Side-chain swaps in a minibinder against a Faecalicoccus acetyltransferase

The target was the [ribosomal protein bS18]-alanine N-acetyltransferase of Faecalicoccus.

Target sequence: MTFVLMEEKDLDLVCELEGQCFKNPWDHKQCLYELRENPFSQGILLKEEEQIVGYAFLWITFELAQLARIGIDPKFRQKGYGTILMKHLIEIAQRQGCDVFTLEVRESNQQARALYESSGLIEINRSKQYYPDGEDAIVYSMGI

Starting minibinder sequence: MRRRYTPEEAREILERMIEKLREAHGGDLEEAEELAEEILAQGEVDVADIALFLRRLPEIVYD

Modelled complex:
């Protein structure tokens, strides 16, 4: 398995995965913004041989890392790939001099929350009605 | 660990972020600067507040 920087040529597949992973997926315009216009963002692909297994968008602002988005192809879930990708993202942040890694997640997303907690993140806040449908977000963070 | 920032630390972080956005886009970032001042006016600033700034960027910078 390998980690590869996401490029614009990958976005059709990433958007397909977005639709498979999220009720409210990022569209192509949002993903293109991340790669082309967001100076803090990098996209990372997890590949098994030549197949994209997962992806992430990671935001780094000098000392702060924020996981903006993470997705694992449903066909590859429950095989440890989420943990592997999280570990890699945290290592990227550490190498770039960050001392905090943070994210937001739907309160109801039990699987993602379990992944983040097992990766060492702890709940530090809740943002009421954060999502468009009114669901709260849980804010997780860890020192790195 | 919950990261909290002094007012000076928070201002420095937000100003550096806006400077990087100016380098990348070159345009008028008045709305980003206003959002930064709103965050700073809260008093105590933590990592969640800085994260909100980054989440609002597509609405402010992209279009």
């Amino acid at each position: 398995m390998t980690f590869v920087l996401m490029e614009e040529k990958d976005l059709d597949l990433v958007c397909e995965l977005e639709g498979q992973c999220f009720k409210n997926p990022w569209d192509h315009k949002q993903c293109l913004y991340e790669l082309r216009e967001n100076p803090f963002s990098q996209g990372i692909l997890l590949k098994e041989e030549e197949q994209i297994v997962g992806y992430a968008f990671l935001w780094i602002t000098f000392e702060l890392a924020q996981l903006a988005r993470i997705g694992i192809d449903p066909k590859f879930r429950q095989k440890g790939y989420g943990t592997i990708l999280m570990k890699h993202l945290i290592e990227i942040a550490q190498r770039q001099g960050c001392d905090v890694f943070t994210l937001e997640v739907r309160e109801s997303n039990q699987q993602a929350r379990a992944l983040y907690e097992s990766s060492g993140l702890i709940e530090i806040n809740r943002s009421k009605q954060y999502y468009p449908d009114g669901e709260d977000a849980i804010v997780y963070s860890m020192g790195i | 660990m919950r990261r909290r920032y002094t007012p000076e630390e928070a201002r420095e972080i937000l100003e550096r972020m806006i400077e990087k956005l100016r380098e990348a886009h070159g345009g008028d970032l008045e709305e980003a600067e206003e959002l930064a001042e709103e965050i700073l006016a809260q008093g105590e600033v933590d990592v969640a507040d800085i994260a909100l700034f980054l989440r609002r960027l597509p609405e402010i910078v992209y279009d």

All structures were generated by a model, and all effects on binding were predicted from those structures rather than measured.

The first trial swapped binder arginine 3 to histidine, methionine 17 to aspartate and arginine 55 to glutamine, and scored below the starting design. Arg3 had rested on target Val100, and Met17 on target Phe40, Thr61 and Phe62. Arg55 had lain against target Trp59, with a salt bridge to Glu104 and hydrogen bonds to Tyr130 and the Ala68 backbone. The variant could not be placed reliably, but losing that charge pair or putting a carboxylate among aromatic rings could each have hurt.

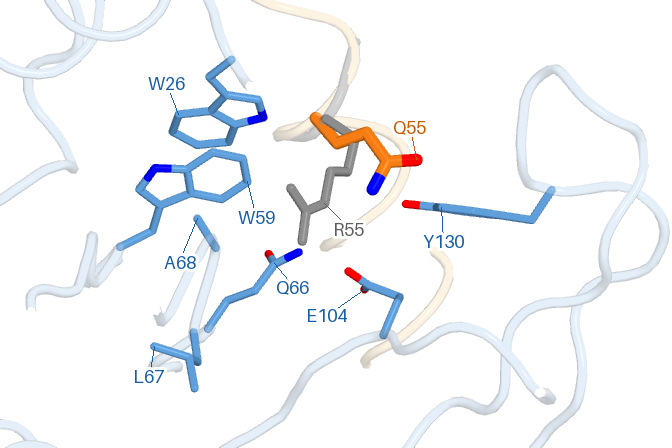
Arginine 55 to glutamine, with the variant laid onto the earlier pose, showing the old side chain in gray, the new in orange and target residues including Trp59, Glu104 and Tyr130 in blue. Each close-up shows one of several predicted models, with close polar atoms joined by dashes; only those that persist from model to model count as bonds in the text.

In the second trial, swapping binder tyrosine 62 to phenylalanine left predicted binding about the same, and the starting design remained the running best. The ring stayed on target Tyr33 and traded contact with Lys29 for Glu37, which suggested that the hydroxyl contributed little.

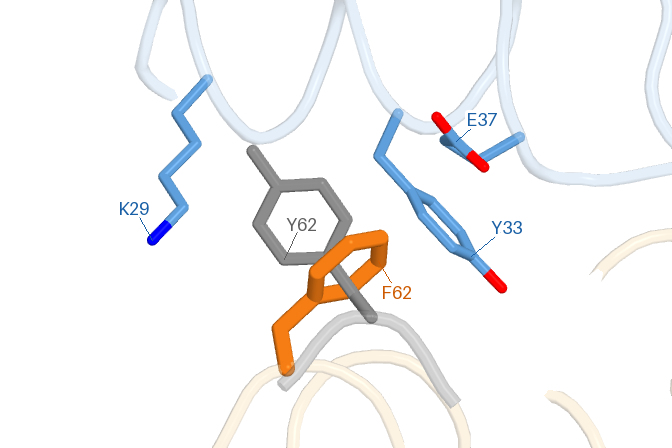
Tyrosine 62 to phenylalanine, beside target Lys29, Tyr33 and Glu37.

The third trial combined binder isoleucine 13 to alanine, arginine 16 to leucine, histidine 25 to asparagine and leucine 54 to methionine. It was predicted to bind far worse. Ile13 had made no lasting target contact, but Arg16 had leaned on target Phe62, His25 had hydrogen-bonded to the backbone of target Glu37, and Leu54 had covered target Phe40, Trp59 and Thr61. With no dependable model of the new complex, the loss could not be traced to one swap.

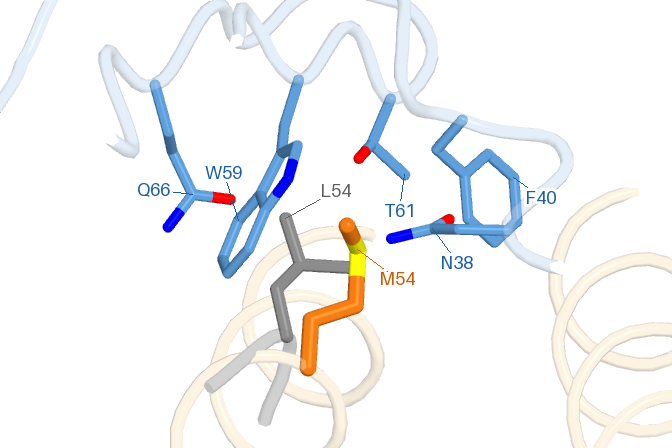
Leucine 54 to methionine, among target Phe40, Trp59 and Thr61.

Binder arginine 16 to valine, the fourth trial, scored below the running best. Arginine's long side chain had reached the ring of target Phe62. A short, branched valine may have fallen short of it and is also less suited to a helix, although the variant's placement was too uncertain to tell.

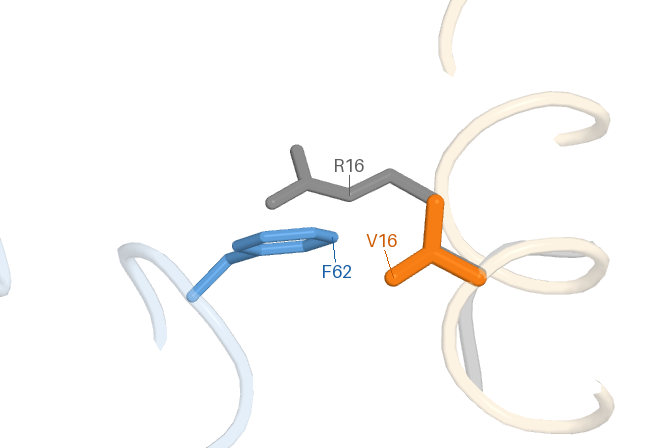
Arginine 16 to valine, next to target Phe62.

The fifth trial swapped binder isoleucine 13 to valine, aspartate 46 to serine and leucine 57 to tyrosine, and predicted binding was far worse. Ile13 had lacked a steady partner, Asp46 in a loop had grazed target Asn125, and Leu57 had sat against target Phe40. Tyrosine might have crowded that ring, but no trustworthy arrangement emerged to show it.

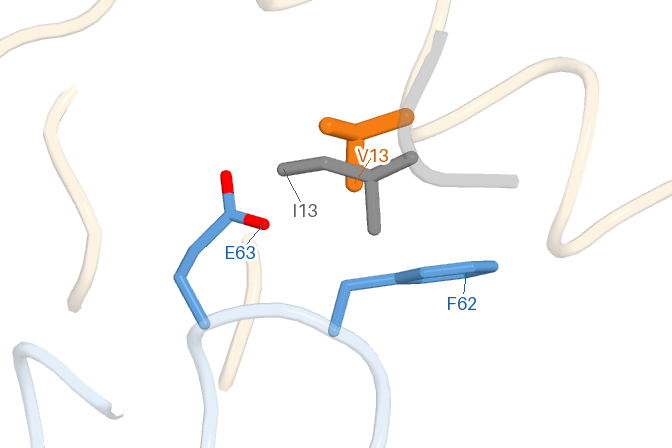
Isoleucine 13 to valine, near target Phe62 and Glu63.

For the sixth trial, binder arginine 16 went to phenylalanine, which scored below the running best. The new ring still met target Phe62, and binder Arg3 gained a salt bridge to target Glu63. However, binder Lys20 lost target Pro39 and binder Ala48 lost target Val139. Pairing the two rings may have shifted the binder at the expense of its fit elsewhere.

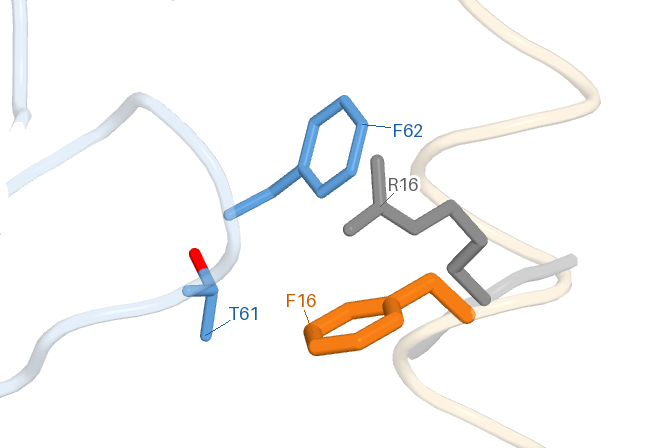
Arginine 16 to phenylalanine, beside target Thr61 and Phe62.

The seventh trial changed binder isoleucine 13 and arginine 16 to phenylalanine, and histidine 25 and valine 47 to tyrosine. It scored far below the running best. Val47, on the third helix, had fitted against target Leu64 and Thr102, while Arg16 and His25 had met target Phe62 and Glu37, respectively. The added aromatic bulk may have been too much for these sites, though the binder's position was unresolved.

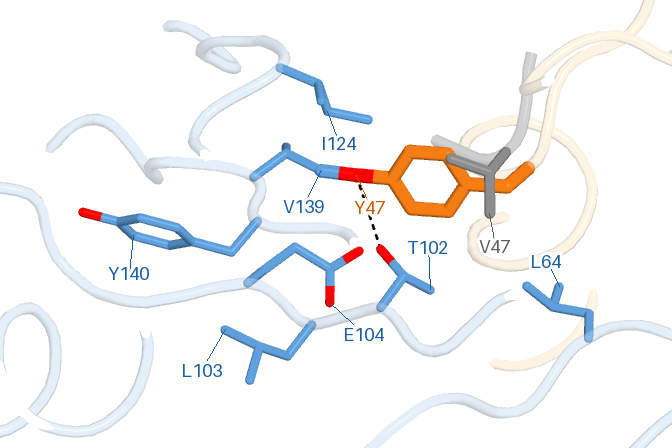
Valine 47 to tyrosine, among target Leu64, Thr102, Ile124 and Val139.

Swapping binder leucine 54 to asparagine in the eighth trial made no appreciable difference to predicted binding, so it was not kept. Asparagine stayed against target Trp59, gave up Phe40 and formed hydrogen bonds to Thr61 and Gln66. The polar bonds seemed roughly to repay the lost hydrophobic contact.

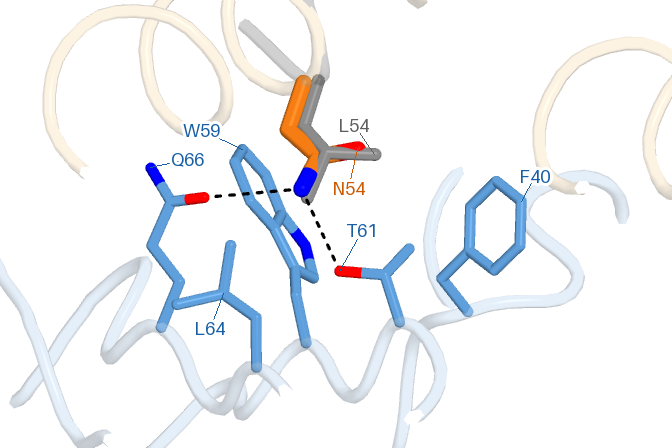
Leucine 54 to asparagine, with target Phe40, Trp59, Thr61 and Gln66.

The ninth trial, binder methionine 17 to asparagine, scored far above the starting design and became the running best. From the first helix, Asn17 preserved the contacts with target Phe40, Thr61 and Phe62 and added a hydrogen bond to the Thr61 backbone. Elsewhere, binder Met1 settled onto target Ser141, Met142 and Gly143, while binder Arg2 stopped packing against target Ile124 and binder Val47 left target Leu64 and Thr102. A compact, neutral amide plausibly helped by satisfying a backbone group without giving up its neighbours, though the wider rearrangement may also have contributed.

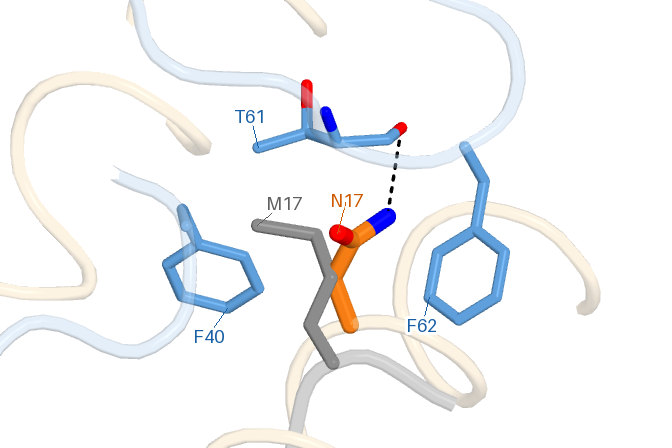
Methionine 17 to asparagine, against target Phe40, Thr61 and Phe62.

In the tenth trial, binder isoleucine 13 to phenylalanine, leucine 52 to glutamine and aspartate 63 to histidine gave a design predicted to bind far worse. Ile13 and Asp63 had only brushed target Glu63 and Lys29, respectively, whereas Leu52 had nestled among target Glu104, Tyr130 and Val139. Making that leucine polar was a plausible cause, but the swaps were not separated and the modelled complex was unreliable.

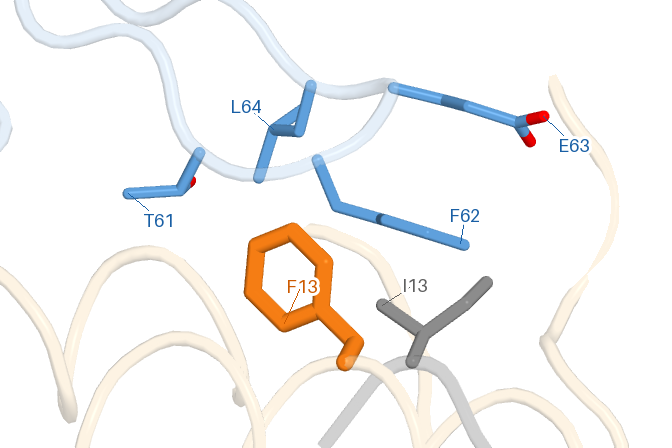
Isoleucine 13 to phenylalanine, near target Phe62, Glu63 and Leu64.

Binder leucine 21 to methionine, the eleventh trial, scored far below the running best. Leucine had rested on target Pro39 and Phe40, and the variant found no convincing position. Methionine is similarly hydrophobic, if more flexible, and the contacts did not explain so large a loss.

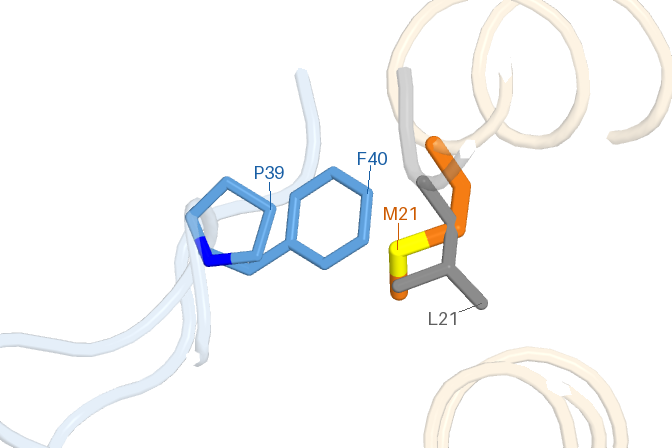
Leucine 21 to methionine, beside target Pro39 and Phe40.

The twelfth trial swapped binder methionine 1 to phenylalanine and was predicted to bind far worse. The ring kept target Val100, Met142 and Gly143 but lost Ser141. Binder Arg2 took over target Ile124 from binder Arg3, which formed a salt bridge with target Asp99, while binder Ala48 and Ala51 parted from target Ile124 and Thr102. In this setting, the rearranged terminus may have cost the third helix some of its fit.

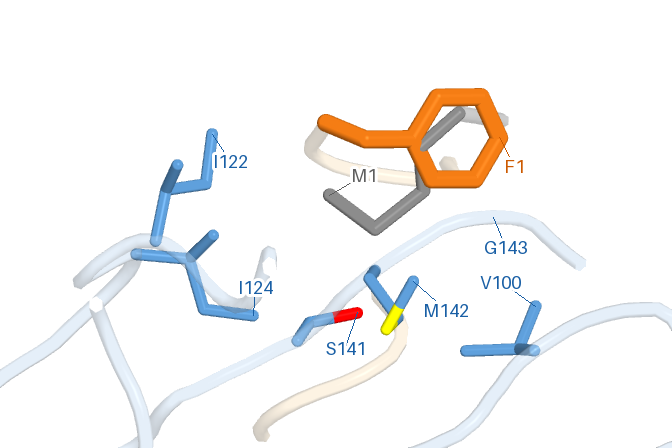
Methionine 1 to phenylalanine, with target Val100, Ser141, Met142 and Gly143.

The thirteenth trial combined binder methionine 1 to phenylalanine, leucine 21 to methionine, proline 58 to valine and valine 61 to phenylalanine. It scored above the running best, and all four swaps were carried forward. Phe1 lay on target Val100, Met142 and Gly143, now with a hydrogen bond from its backbone to Ser141, and binder Arg2 and Arg3 again engaged target Ile124 and Asp99. Met21 kept leucine's partners. Val58 retained target Asn38, Phe40 and Trp59 and packed against Tyr33, to which proline had made a backbone hydrogen bond. Phe61 only skimmed target Tyr33, where valine had packed.

Two swaps that had each scored far lower alone were thus accommodated together with two others. Removing a proline from the third helix may have let the binder settle differently, but no trial isolated that swap.

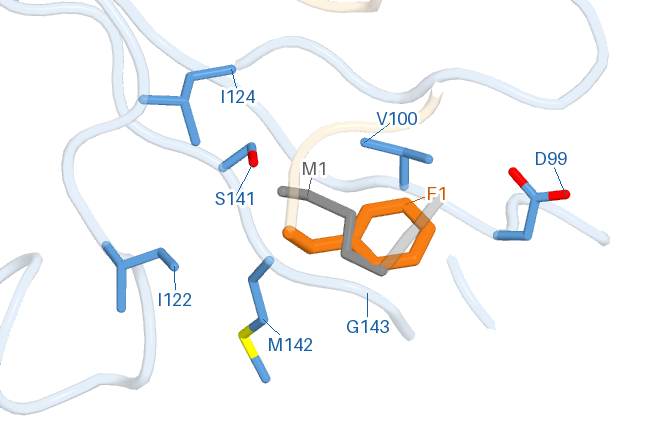
Methionine 1 to phenylalanine, with target Asp99, Val100, Ile124 and Ser141.

In the fourteenth trial, binder leucine 29 to alanine, glutamate 33 to tyrosine and leucine 54 to asparagine improved predicted binding and gave a new running best. Binder positions 29 and 33 had no lasting target contact before or after. Leu54 had by now been touching only target Thr61, whereas Asn54 met target Trp59 and hydrogen-bonded to Gln66. Binder Asn17 lost target Phe62, and binder Val58 lost target Phe40. There was less leucine packing to give up than in the eighth trial, which may have favored asparagine, but the other swaps could also have acted through the binder's fold.

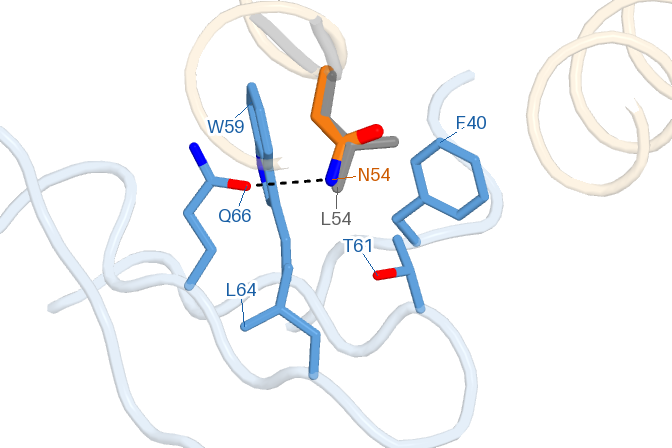
Leucine 54 to asparagine, near target Trp59, Thr61 and Gln66.

The fifteenth trial swapped binder arginine 3 to threonine, valine 47 to alanine, isoleucine 50 to glutamate and leucine 52 to proline, and scored far below the running best. Thr3 lost the salt bridge to target Asp99. Ala47 no longer reached target Leu64, and Glu50 set a charge against that hydrophobic residue. Pro52 gave up leucine's contacts with target Glu104, Ser127, Tyr130 and Val139, and may have distorted the helix. Any of these could have contributed.

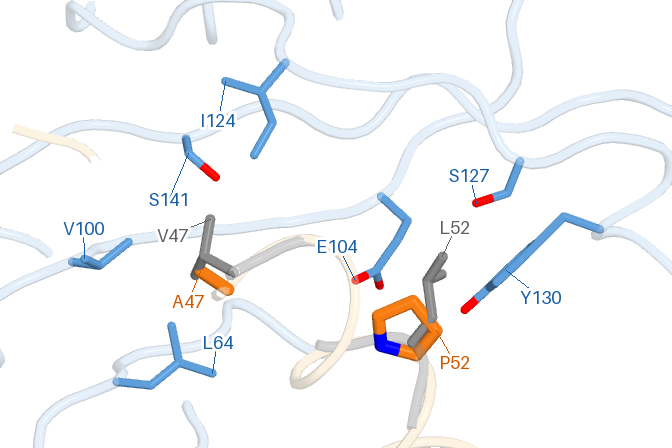
Leucine 52 to proline and valine 47 to alanine, with target Leu64, Val100, Glu104 and Tyr130.

Binder glycine 43 to proline, the sixteenth trial, scored about level with the running best and was not kept. Neither residue made steady contact with the target, and stiffening this loop appeared to offer little.

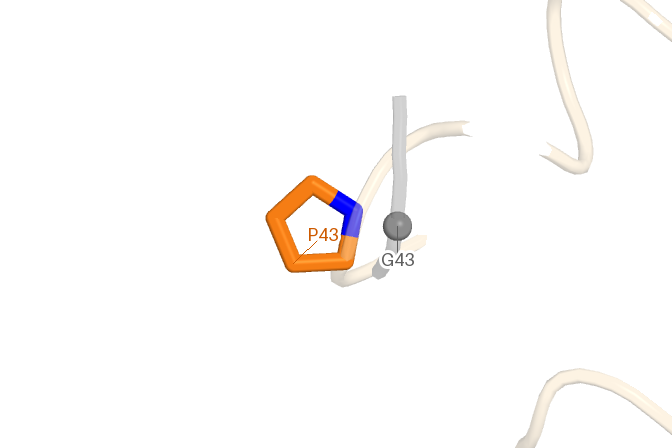
Glycine 43 to proline, with no target residue close enough to draw.

The seventeenth trial changed binder phenylalanine 1 to tyrosine, arginine 3 to aspartate, alanine 48 to phenylalanine and asparagine 54 to glutamate. The result was predicted to bind far worse. Tyr1 lacked the backbone bond to target Ser141, Asp3 could not pair with the like-charged target Asp99, and Phe48 kept target Asn125 and Val139 but lost Ile124. Glu54 hydrogen-bonded to target Thr61 and Gln66 but left Trp59. New contacts elsewhere, including a hydrogen bond from binder Arg55 to target Gln66, apparently did not compensate.

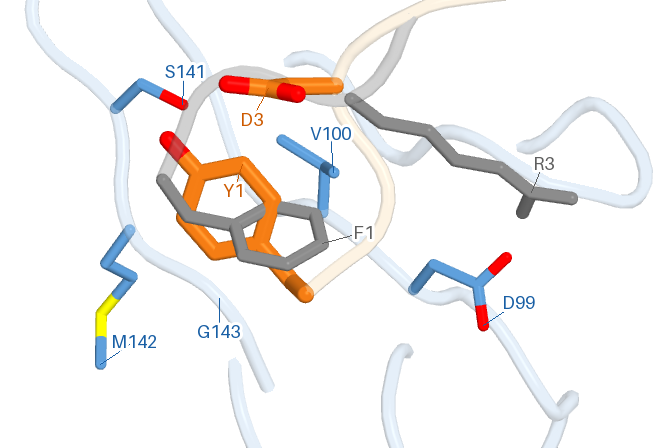
Phenylalanine 1 to tyrosine and arginine 3 to aspartate, with the old binder laid onto the new pose near target Asp99, Val100 and Ser141.

In the eighteenth trial, binder asparagine 17 to arginine, asparagine 54 to histidine and tyrosine 62 to leucine scored far below the running best. Arg17 kept target Phe40 and Thr61 and hydrogen-bonded to the latter, while His54 added both to asparagine's partners. Leu62 held target Tyr33 but lost Lys29 and Gln30, and binder Leu52 and Leu57 lost target Ser127 and Phe40, respectively. This mix of gains and losses did not readily explain the size of the drop.

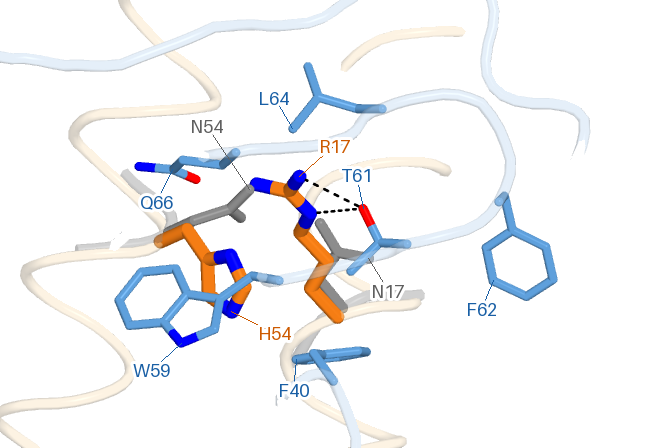
Asparagine 17 to arginine and asparagine 54 to histidine, around target Phe40, Trp59, Thr61 and Gln66.

The nineteenth trial swapped binder arginine 3 to leucine, asparagine 54 to serine and arginine 55 to phenylalanine, and predicted binding was far worse. Leu3 exchanged the salt bridge with target Asp99 for contact with Ile124, and Ser54 lost the hydrogen bond to target Gln66. Phe55 still lay against target Trp59, Ala68 and Glu104, but could supply neither the salt bridge to Glu104 nor the bonds to the Leu67 and Ala68 backbone. Packing alone seemed a poor substitute for these polar interactions.

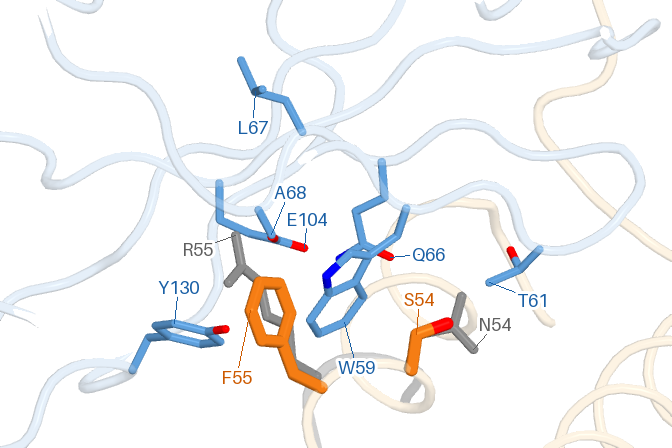
Arginine 55 to phenylalanine and asparagine 54 to serine, with target Trp59, Gln66, Ala68 and Glu104.

The overall best was the design from the fourteenth trial, which scored far above the start and had a confidently modelled interface. It carried Phe1, Asn17, Met21, Ala29, Tyr33, Asn54, Val58 and Phe61.

Final minibinder sequence: FRRRYTPEEAREILERNIEKMREAHGGDAEEAYELAEEILAQGEVDVADIALFNRRLVEIFYD

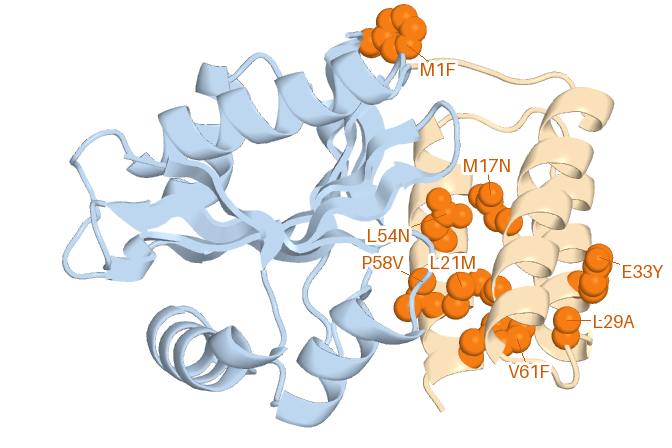
The whole final complex, with the target in pale blue, the binder in pale orange and side chains that differ from the start as orange spheres.

On the binder's first helix, the predictions favored a small neutral amide at position 17 against target Phe40 and Thr61, the only swap that brought a gain alone. They also favored arginine at 16 over valine or phenylalanine, and in the final design it touched target Phe62 and paired with Glu63. A hydrophobic residue at 21 covered target Pro39 and Phe40, and His25 bonded to the backbone of target Glu37. At the amino terminus, the best design placed a hydrophobic residue at 1 on target Val100 and Met142, and arginine at 3 by target Asp99.

On the third helix, the favored pattern was arginine at 55 for target Glu104 and the Ala68 backbone, asparagine at 54 for target Gln66, and an aromatic ring at 62 for target Tyr33. Around these lay alanine at 48 and aliphatic side chains at 47, 50, 52, 57 and 58. Mostly on the evidence of combined swaps, the predictions disfavored removing the salt-bridging arginines, putting bulky rings at 47, 48 or 57, adding acidic groups at 3, 17 or 50, and replacing Leu52 with glutamine or proline. Phe1 and Met21 were disfavored singly, and scored well only together and alongside Val58 and Phe61.